Target, an integrase DNA-binding domain-containing protein from Pseudomonadota: MALPRQKLTFERIRKFALSEGKTQAFLWDADVTSLACRATRGTKAFVFQSVYAGKTLRMTIGNINDWRIDDARAEARRLQTLIDTGIDPRIAKAEKNC

Starting antibody Fv: VH: QVQLVQSGAEVKKPGSSVKVSCKASGGSSSFYTISWVRQAPGQGLEWMGGIDISKGTTNYAQKFQGRVTITADESTSTAYMELSSLRSEDTAVYYCARGPIWDRTLELLAVWGQGTMVTVSS VL: QSVLTQPPSVSGAPGQRVTISCTGGNSNIGAGYYVHWYQQLPGAAPKLLIYGGSYRPSGVPDRFSGSQSGTSASLAITGLQADDEADYYCQSTDDSTRAFFFGGGTQLTVL

This is the structural model for those sequences.
Amino acid sequence: MALPRQKLTFERIRKFALSEGKTQAFLWDADVTSLACRATRGTKAFVFQSVYAGKTLRMTIGNINDWRIDDARAEARRLQTLIDTGIDPRIAKAEKNC
Amino acid sequence: QVQLVQSGAEVKKPGSSVKVSCKASGGSSSFYTISWVRQAPGQGLEWMGGIDISKGTTNYAQKFQGRVTITADESTSTAYMELSSLRSEDTAVYYCARGPIWDRTLELLAVWGQGTMVTVSS
Amino acid sequence: QSVLTQPPSVSGAPGQRVTISCTGGNSNIGAGYYVHWYQQLPGAAPKLLIYGGSYRPSGVPDRFSGSQSGTSASLAITGLQADDEADYYCQSTDDSTRAFFFGGGTQLTVL
Repeated sequence: MALPRQKLTFERIRKFALSEGKTQAFLWDADVTSLACRATRGTKAFVFQSVYAGKTLRMTIGNINDWRIDDARAEARRLQTLIDTGIDPRIAKAEKNC
Repeated sequence: QVQLVQSGAEVKKPGSSVKVSCKASGGSSSFYTISWVRQAPGQGLEWMGGIDISKGTTNYAQKFQGRVTITADESTSTAYMELSSLRSEDTAVYYCARGPIWDRTLELLAVWGQGTMVTVSS
Repeated sequence: QSVLTQPPSVSGAPGQRVTISCTGGNSNIGAGYYVHWYQQLPGAAPKLLIYGGSYRPSGVPDRFSGSQSGTSASLAITGLQADDEADYYCQSTDDSTRAFFFGGGTQLTVL
């Protein structure tokens, strides 16, 4: 069952748990619609999801232990601004990983 | 999609100033830059400077340092370029252009305004 | 004189391939800054055509392609069409000032 959007907070992320038998689950932010917390077994991460060139694009921003919520929101807004002007945000992430 | 609409054409006398506006619509209201680029008749493109909308940080081309002032009002999504001490060689089309926040990999101009003709004559 | 050097003009027949070079130096392209390409149709504002050396914004057809290596970049146009007749500019960044600068432009004529 998909959860309704709620403003991400430390407490909501901490309480957010992967249901038994699932491999992942998402808690979508009410403030930044492209941002979610993804839970997998033993890990929670901020993810960005939007549409680029007619297709769903999802990128991991980073582990919740390494990122403040407001910093994840700012990064999600930055990535969306690239998409809004026709630029694929995955290119910037790939360059940094090199 | 993101659009940039500039203010109308201007005719100016030498020694005066001009201020051109650039209003962005569509897309996010923050986390982008606005640059100003001019093109004299029959000539190439010349970058004048730019501003980070959210931080207010400016960068000016050395040629225009001291004569150009770039400002922005984030709440109205509008950037302004003011060029002072105008000369006849400042006659050009002035474009605004929107780019990503300045990052070594993405220092580019993704969306352009329609241009504003500024004519400087006596 | 422009820091990025482009040929002043190139030409080709419909359906052919043309290339436009952009040569910079060690303080820009050679320092790891990307080259971006803009198309300016007659009477129009410039439009982003290629970014990051080789990437196309959404909506740009794949007959436009770019590459860069060392201190140089190249724009290639295949399947040349009359509507490709325009001025083409390369752009990069100066490492010391972080100012943007353009090449002098290349006028493409389709015969």

The site spans a target helix (Ala74 to Thr85), a short loop (Gly86 to Asp88) and the next helix (including Ile91 and Glu95). Numbering runs sequentially along each chain. All structures and outcomes here are computed rather than measured. Each mutant is made from and compared with the working design, initially the starting antibody.

## Heavy-chain position 28

How does the Ser28 to Thr substitution alter the interaction? The predicted interaction is greatly diminished. In CDR-H1, the serine's backbone hydrogen-bonds to target Asp84. Threonine's extra methyl may disturb this loop, but the mutant cannot be placed reliably on the target.

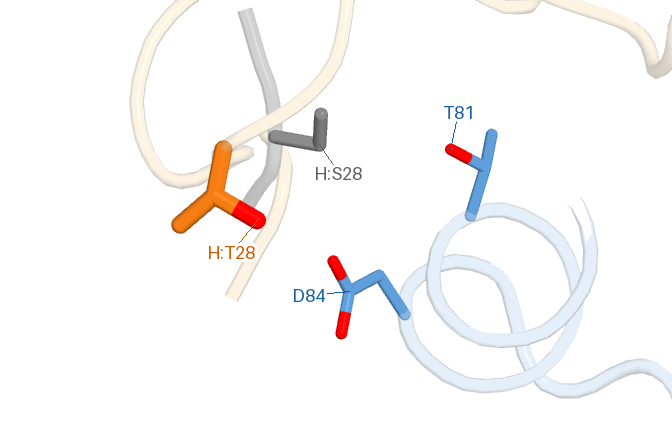
Heavy-chain Ser28 (gray) to Thr (orange), with target Thr81 and Asp84 (blue). These views use one predicted model apiece and draw its polar contacts as dashes; the discussion ignores those that don't recur across predictions.

## Heavy-chain position 101

Does Ile101 to Trp raise, lower or preserve binding? It lowers predicted binding sharply. This CDR-H3 isoleucine rests against target Arg78. A bulky indole may not fit there, though the mutant yields no dependable structure to check.

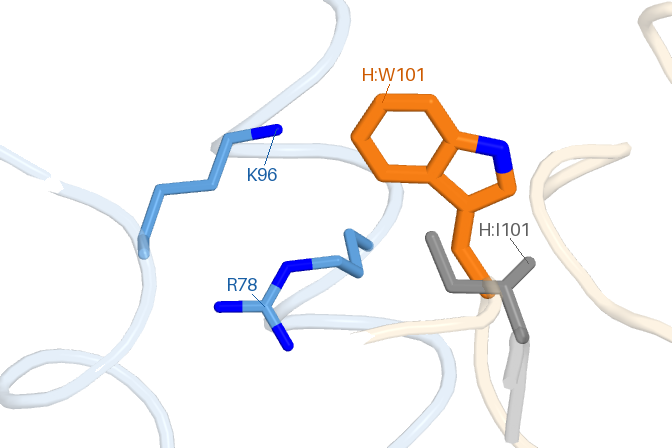
Heavy-chain Ile101 to Trp, with target Arg78 and Lys96.

## Heavy-chain position 31

Up, down or flat: where does Phe31 to Leu take binding? Up, in the prediction. Phenylalanine lies against target Ala74, Arg77 and Arg78. Leucine keeps both arginine contacts and adds a hydrogen bond from its backbone to target Thr81, while heavy-chain Ser28 gains another to target Asp84. The smaller hydrophobic side chain probably lets CDR-H1 settle against the helix. Leu31 joins the working design.

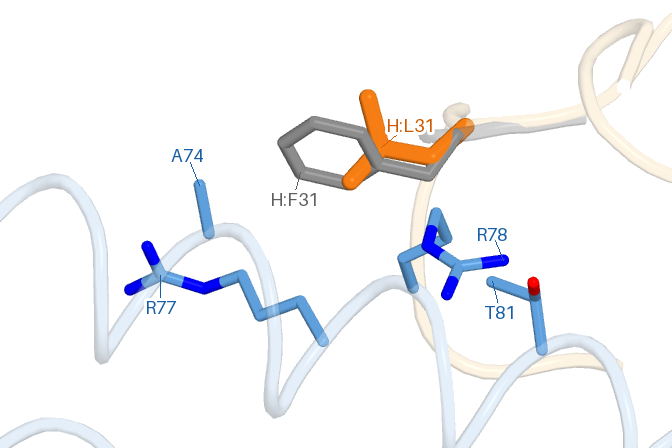
Heavy-chain Phe31 to Leu, with target Ala74, Arg77, Arg78 and Thr81.

## Heavy-chain position 98

With Arg98 to His, is binding tightened or loosened? Much loosened, as modelled. Arginine, at the base of CDR-H3, touches target Thr85. The shorter histidine may fail to reach it or to support the loop, but its contacts are uncertain.

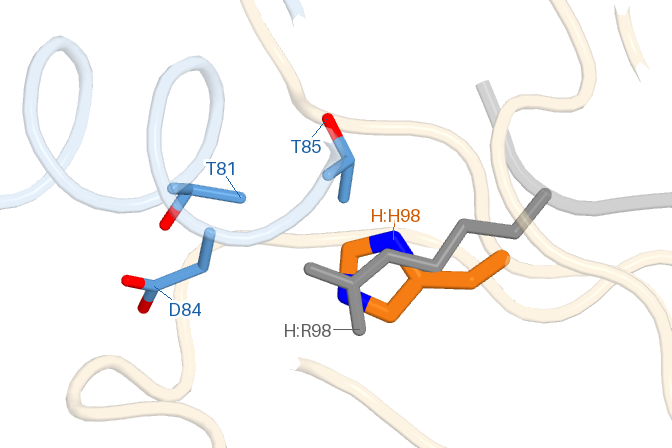
Heavy-chain Arg98 to His, with target Thr81, Asp84 and Thr85.

## Heavy-chain position 106

What does Leu106 to Lys do to the interaction? The computed interaction is severely diminished. Leucine makes a hydrophobic contact with target Leu82, whereas the mutant finds no convincing placement. Burying a charge against that nonpolar surface is probably costly.

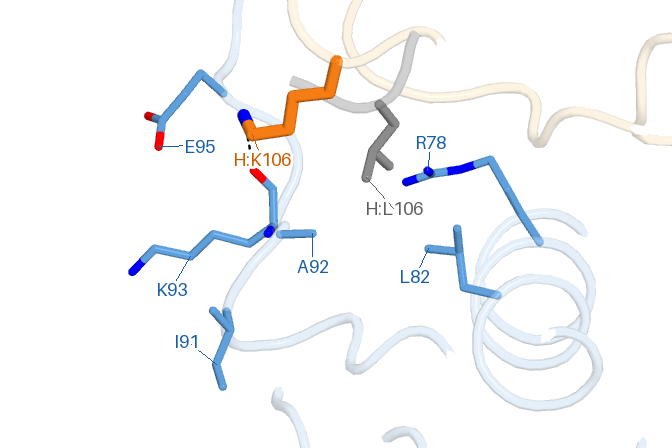
Heavy-chain Leu106 to Lys, with target Leu82, Ile91, Ala92 and Glu95.

## Light-chain position 34

Is binding raised, lowered or preserved by Tyr34 to Thr? It is predicted to be lowered. The CDR-L1 tyrosine leans on target Glu95 and hydrogen-bonds to it. Threonine also has a hydroxyl, but makes no lasting target contact, presumably because it is too short.

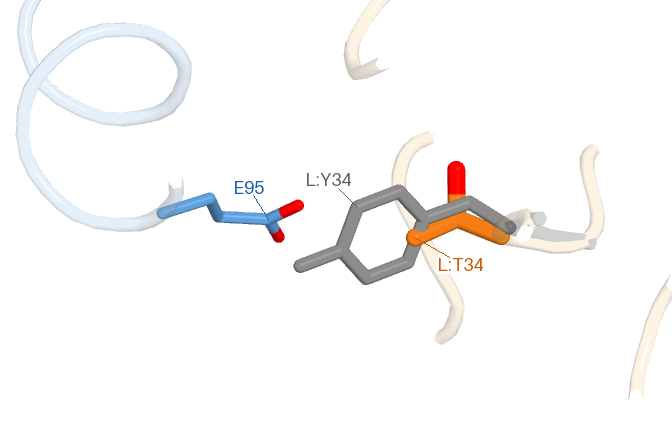
Light-chain Tyr34 to Thr, with target Glu95.

## Light-chain position 51

Does Tyr51 to Ile send binding up or down, or leave it flat? Far down, by prediction. This framework tyrosine sits against target Ile87 and Ile91 and hydrogen-bonds to the backbone of target Asp88. The mutant's binding geometry is unresolved, but losing both ring and hydroxyl is a plausible cause.

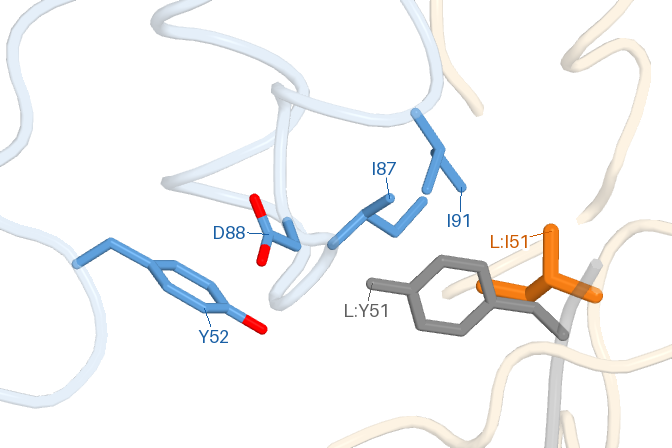
Light-chain Tyr51 to Ile, with target Ile87, Asp88 and Ile91.

## Heavy-chain position 106 again

Does Leu106 to Ile tighten or loosen binding? It loosens it, by the look of the model. Isoleucine keeps the contact with target Leu82 and adds target Ile91 and Ala92. However, light-chain Tyr34 trades target Glu95 for Ile91, losing its hydrogen bond, and heavy-chain Thr105 also leaves that glutamate. Branching nearer the backbone may shift the neighbours unfavorably.

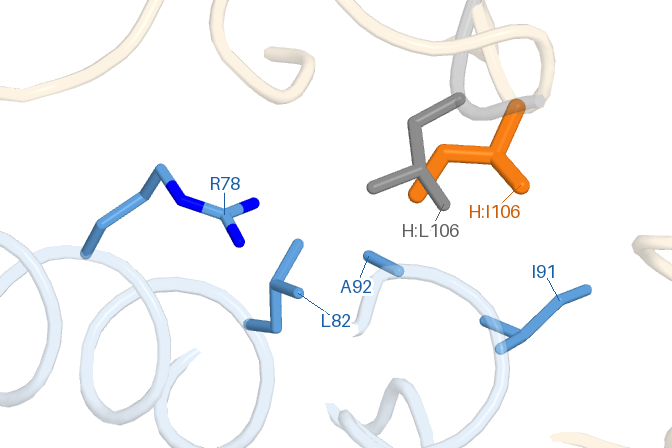
Heavy-chain Leu106 to Ile, with target Leu82, Ile91 and Ala92.

## Light-chain position 57

How does Pro57 to Gln change the interaction? The predicted interaction is enhanced. The CDR-L2 proline only grazes target Tyr52 and Gly86. Glutamine rests on Gly86 and hydrogen-bonds to the backbone of target Thr85. Its amide supplies a donor that proline lacks, which may explain the gain.

Elsewhere, light-chain Tyr55 gains contact with target Asp88, light-chain Ser58 exchanges its backbone hydrogen bond to target Gly86 for packing, and light-chain Tyr34 lets go of target Glu95. Gln57 joins heavy-chain Leu31 in the working design.

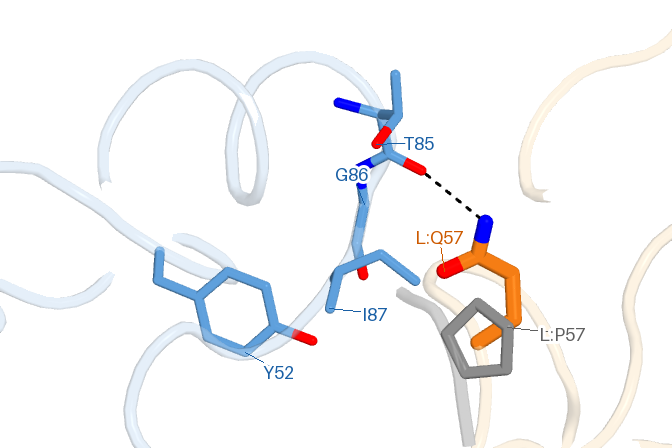
Light-chain Pro57 to Gln, with target Tyr52, Thr85 and Gly86.

## Light-chain position 51 again

Does Tyr51 to Arg raise, lower or preserve binding? It lowers expected binding greatly, and no trustworthy complex emerges. Arginine can donate hydrogen bonds, but its charged, flexible side chain probably suits target Ile87 and Ile91 less well than tyrosine's ring.

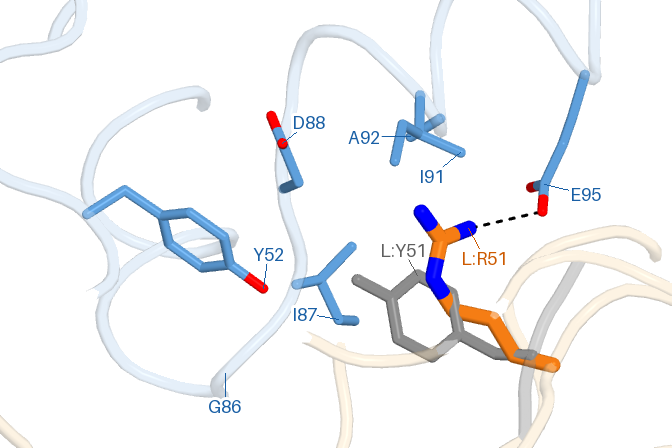
Light-chain Tyr51 to Arg, with target Ile87, Asp88 and Ile91.

## Valine at light-chain position 51

Up, down or flat: how does Tyr51 to Val affect binding? Far down, as computed. Valine still touches target Ile91 but loses target Ile87 and the hydrogen bond to the Asp88 backbone. Heavy-chain Leu106 picks up target Ala92, apparently too little to compensate.

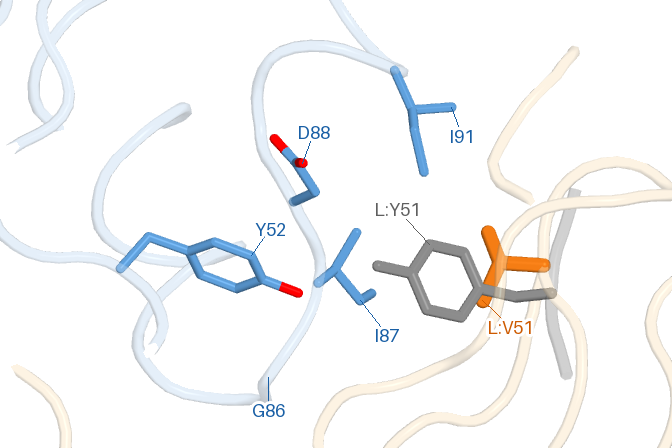
Light-chain Tyr51 to Val, with target Ile87, Asp88 and Ile91.

## Heavy-chain position 104

With Arg104 to Ala, is binding tightened or loosened? Loosened, the prediction suggests. Arginine only brushes target Glu95, and alanine has no consistent target contact. Light-chain Ser58 also loses touch with target Gly86. These small changes explain little, though a positive charge near the glutamate may matter.

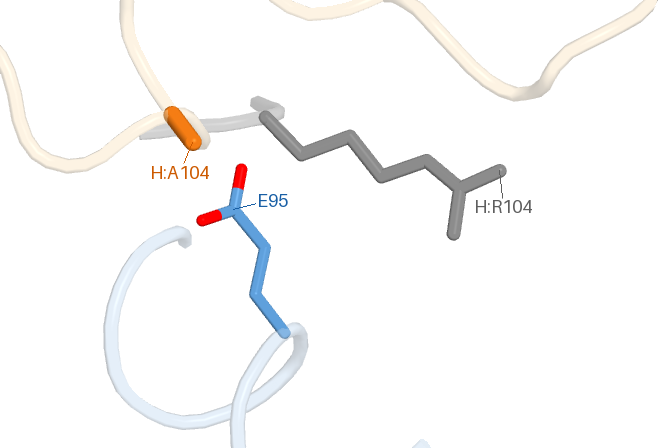
Heavy-chain Arg104 to Ala, with target Glu95.

## Light-chain position 58

How does Ser58 to Ala alter the interaction? It leaves the modelled interaction essentially unaltered. Both residues lie against target Gly86, so the hydroxyl seems dispensable. The working design keeps serine.

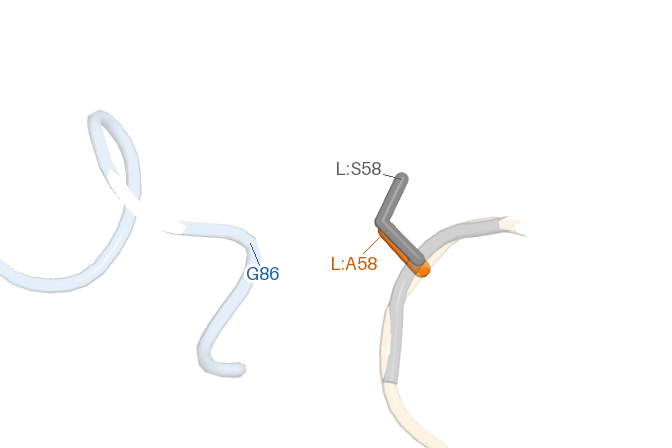
Light-chain Ser58 to Ala, with target Gly86.

## Heavy-chain position 103

Is binding raised, lowered or preserved by Asp103 to Pro? Predicted binding is lowered steeply. Aspartate sits near target Glu95, a like charge. Proline removes that pairing and touches the glutamate, but heavy-chain Leu31 loses target Arg78 and heavy-chain Leu106 loses target Leu82. Proline's constrained backbone may reshape CDR-H3, outweighing any relief from repulsion.

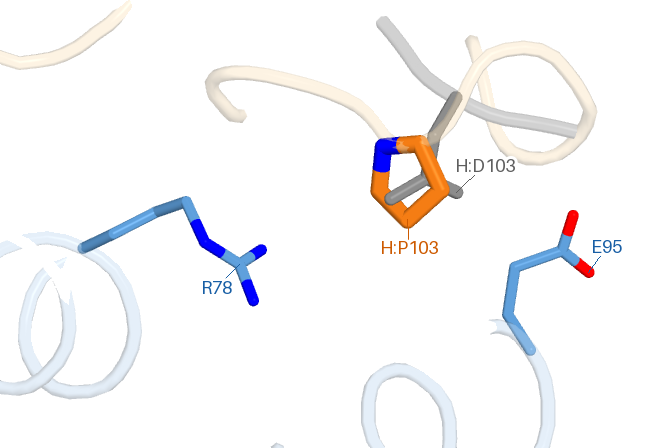
Heavy-chain Asp103 to Pro, with target Arg78 and Glu95.

## Heavy-chain position 104 again

Is binding up, down or flat with Arg104 to Lys? About flat, in the model. Lysine, like arginine, just skims target Glu95. Together with the alanine result, this suggests that a long, positive side chain is useful here. The working design retains arginine.

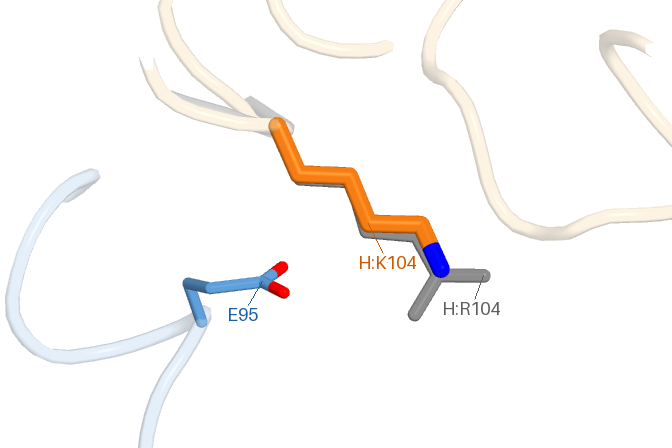
Heavy-chain Arg104 to Lys, with target Glu95.

## Aspartate at light-chain position 51

Does Tyr51 to Asp tighten or loosen binding? It is predicted to loosen it greatly, leaving no reliable bound arrangement. Short and charged, aspartate probably can neither cover target Ile87 and Ile91 nor replace tyrosine's hydrogen bond to the target Asp88 backbone.

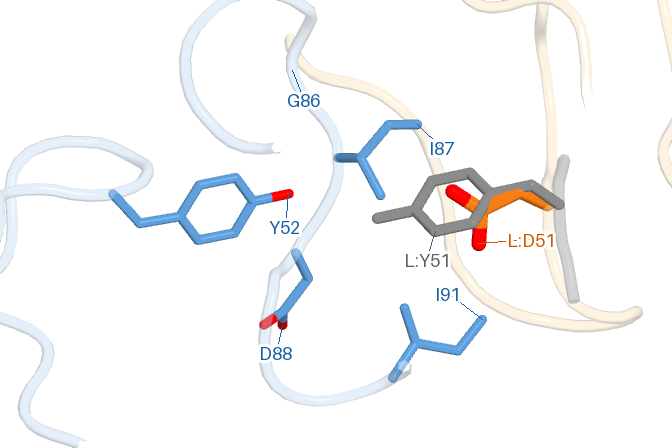
Light-chain Tyr51 to Asp, overlaid on the working design's pose, with target Ile87, Asp88 and Ile91.

## What the target wants

The best design combines heavy-chain Phe31 to Leu with light-chain Pro57 to Gln. Its interface is confidently modelled, and it is predicted to bind far better than the starting antibody.

Its sequence: VH: QVQLVQSGAEVKKPGSSVKVSCKASGGSSSLYTISWVRQAPGQGLEWMGGIDISKGTTNYAQKFQGRVTITADESTSTAYMELSSLRSEDTAVYYCARGPIWDRTLELLAVWGQGTMVTVSS VL: QSVLTQPPSVSGAPGQRVTISCTGGNSNIGAGYYVHWYQQLPGAAPKLLIYGGSYRQSGVPDRFSGSQSGTSASLAITGLQADDEADYYCQSTDDSTRAFFFGGGTQLTVL

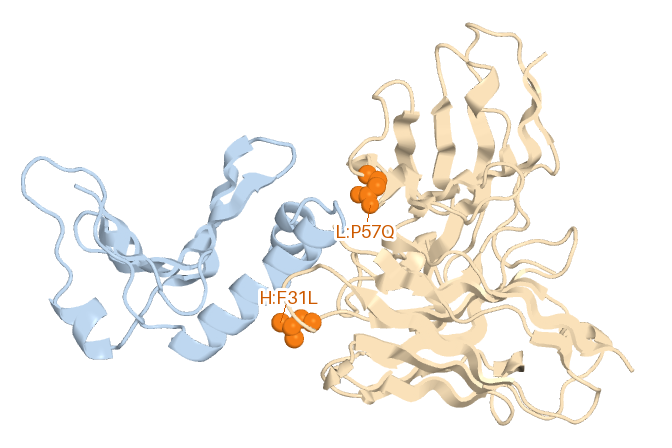
The final complex, with the target pale blue, the antibody pale orange and the substituted side chains as orange spheres.

Along the target's Ala74 to Thr85 helix, the predictions favor moderately sized hydrophobic side chains: heavy-chain Leu31 against target Arg77 and Arg78, and heavy-chain Leu106 against target Leu82. They also favor keeping heavy-chain Ser28 for hydrogen bonds to target Asp84, and heavy-chain Arg98 against target Thr85.

Around the target loop, they favor pairing nonpolar contact with hydrogen bonds to the target backbone. Light-chain Tyr51 does both, covering target Ile87 and Ile91 while bonding to Asp88, and every replacement tried fares far worse. Light-chain Gln57 likewise bonds to target Thr85 and covers Gly86. Serine or alanine serves at light-chain 58, and arginine or lysine at heavy-chain 104.

On the heavy chain, the predictions disfavor branching near the backbone at 28 and 106, histidine at 98, tryptophan's bulk at 101, proline at 103, alanine at 104 and lysine's charge at 106. On the light chain, they disfavor shortening Tyr34 to threonine or trading Tyr51 for an aliphatic or charged residue.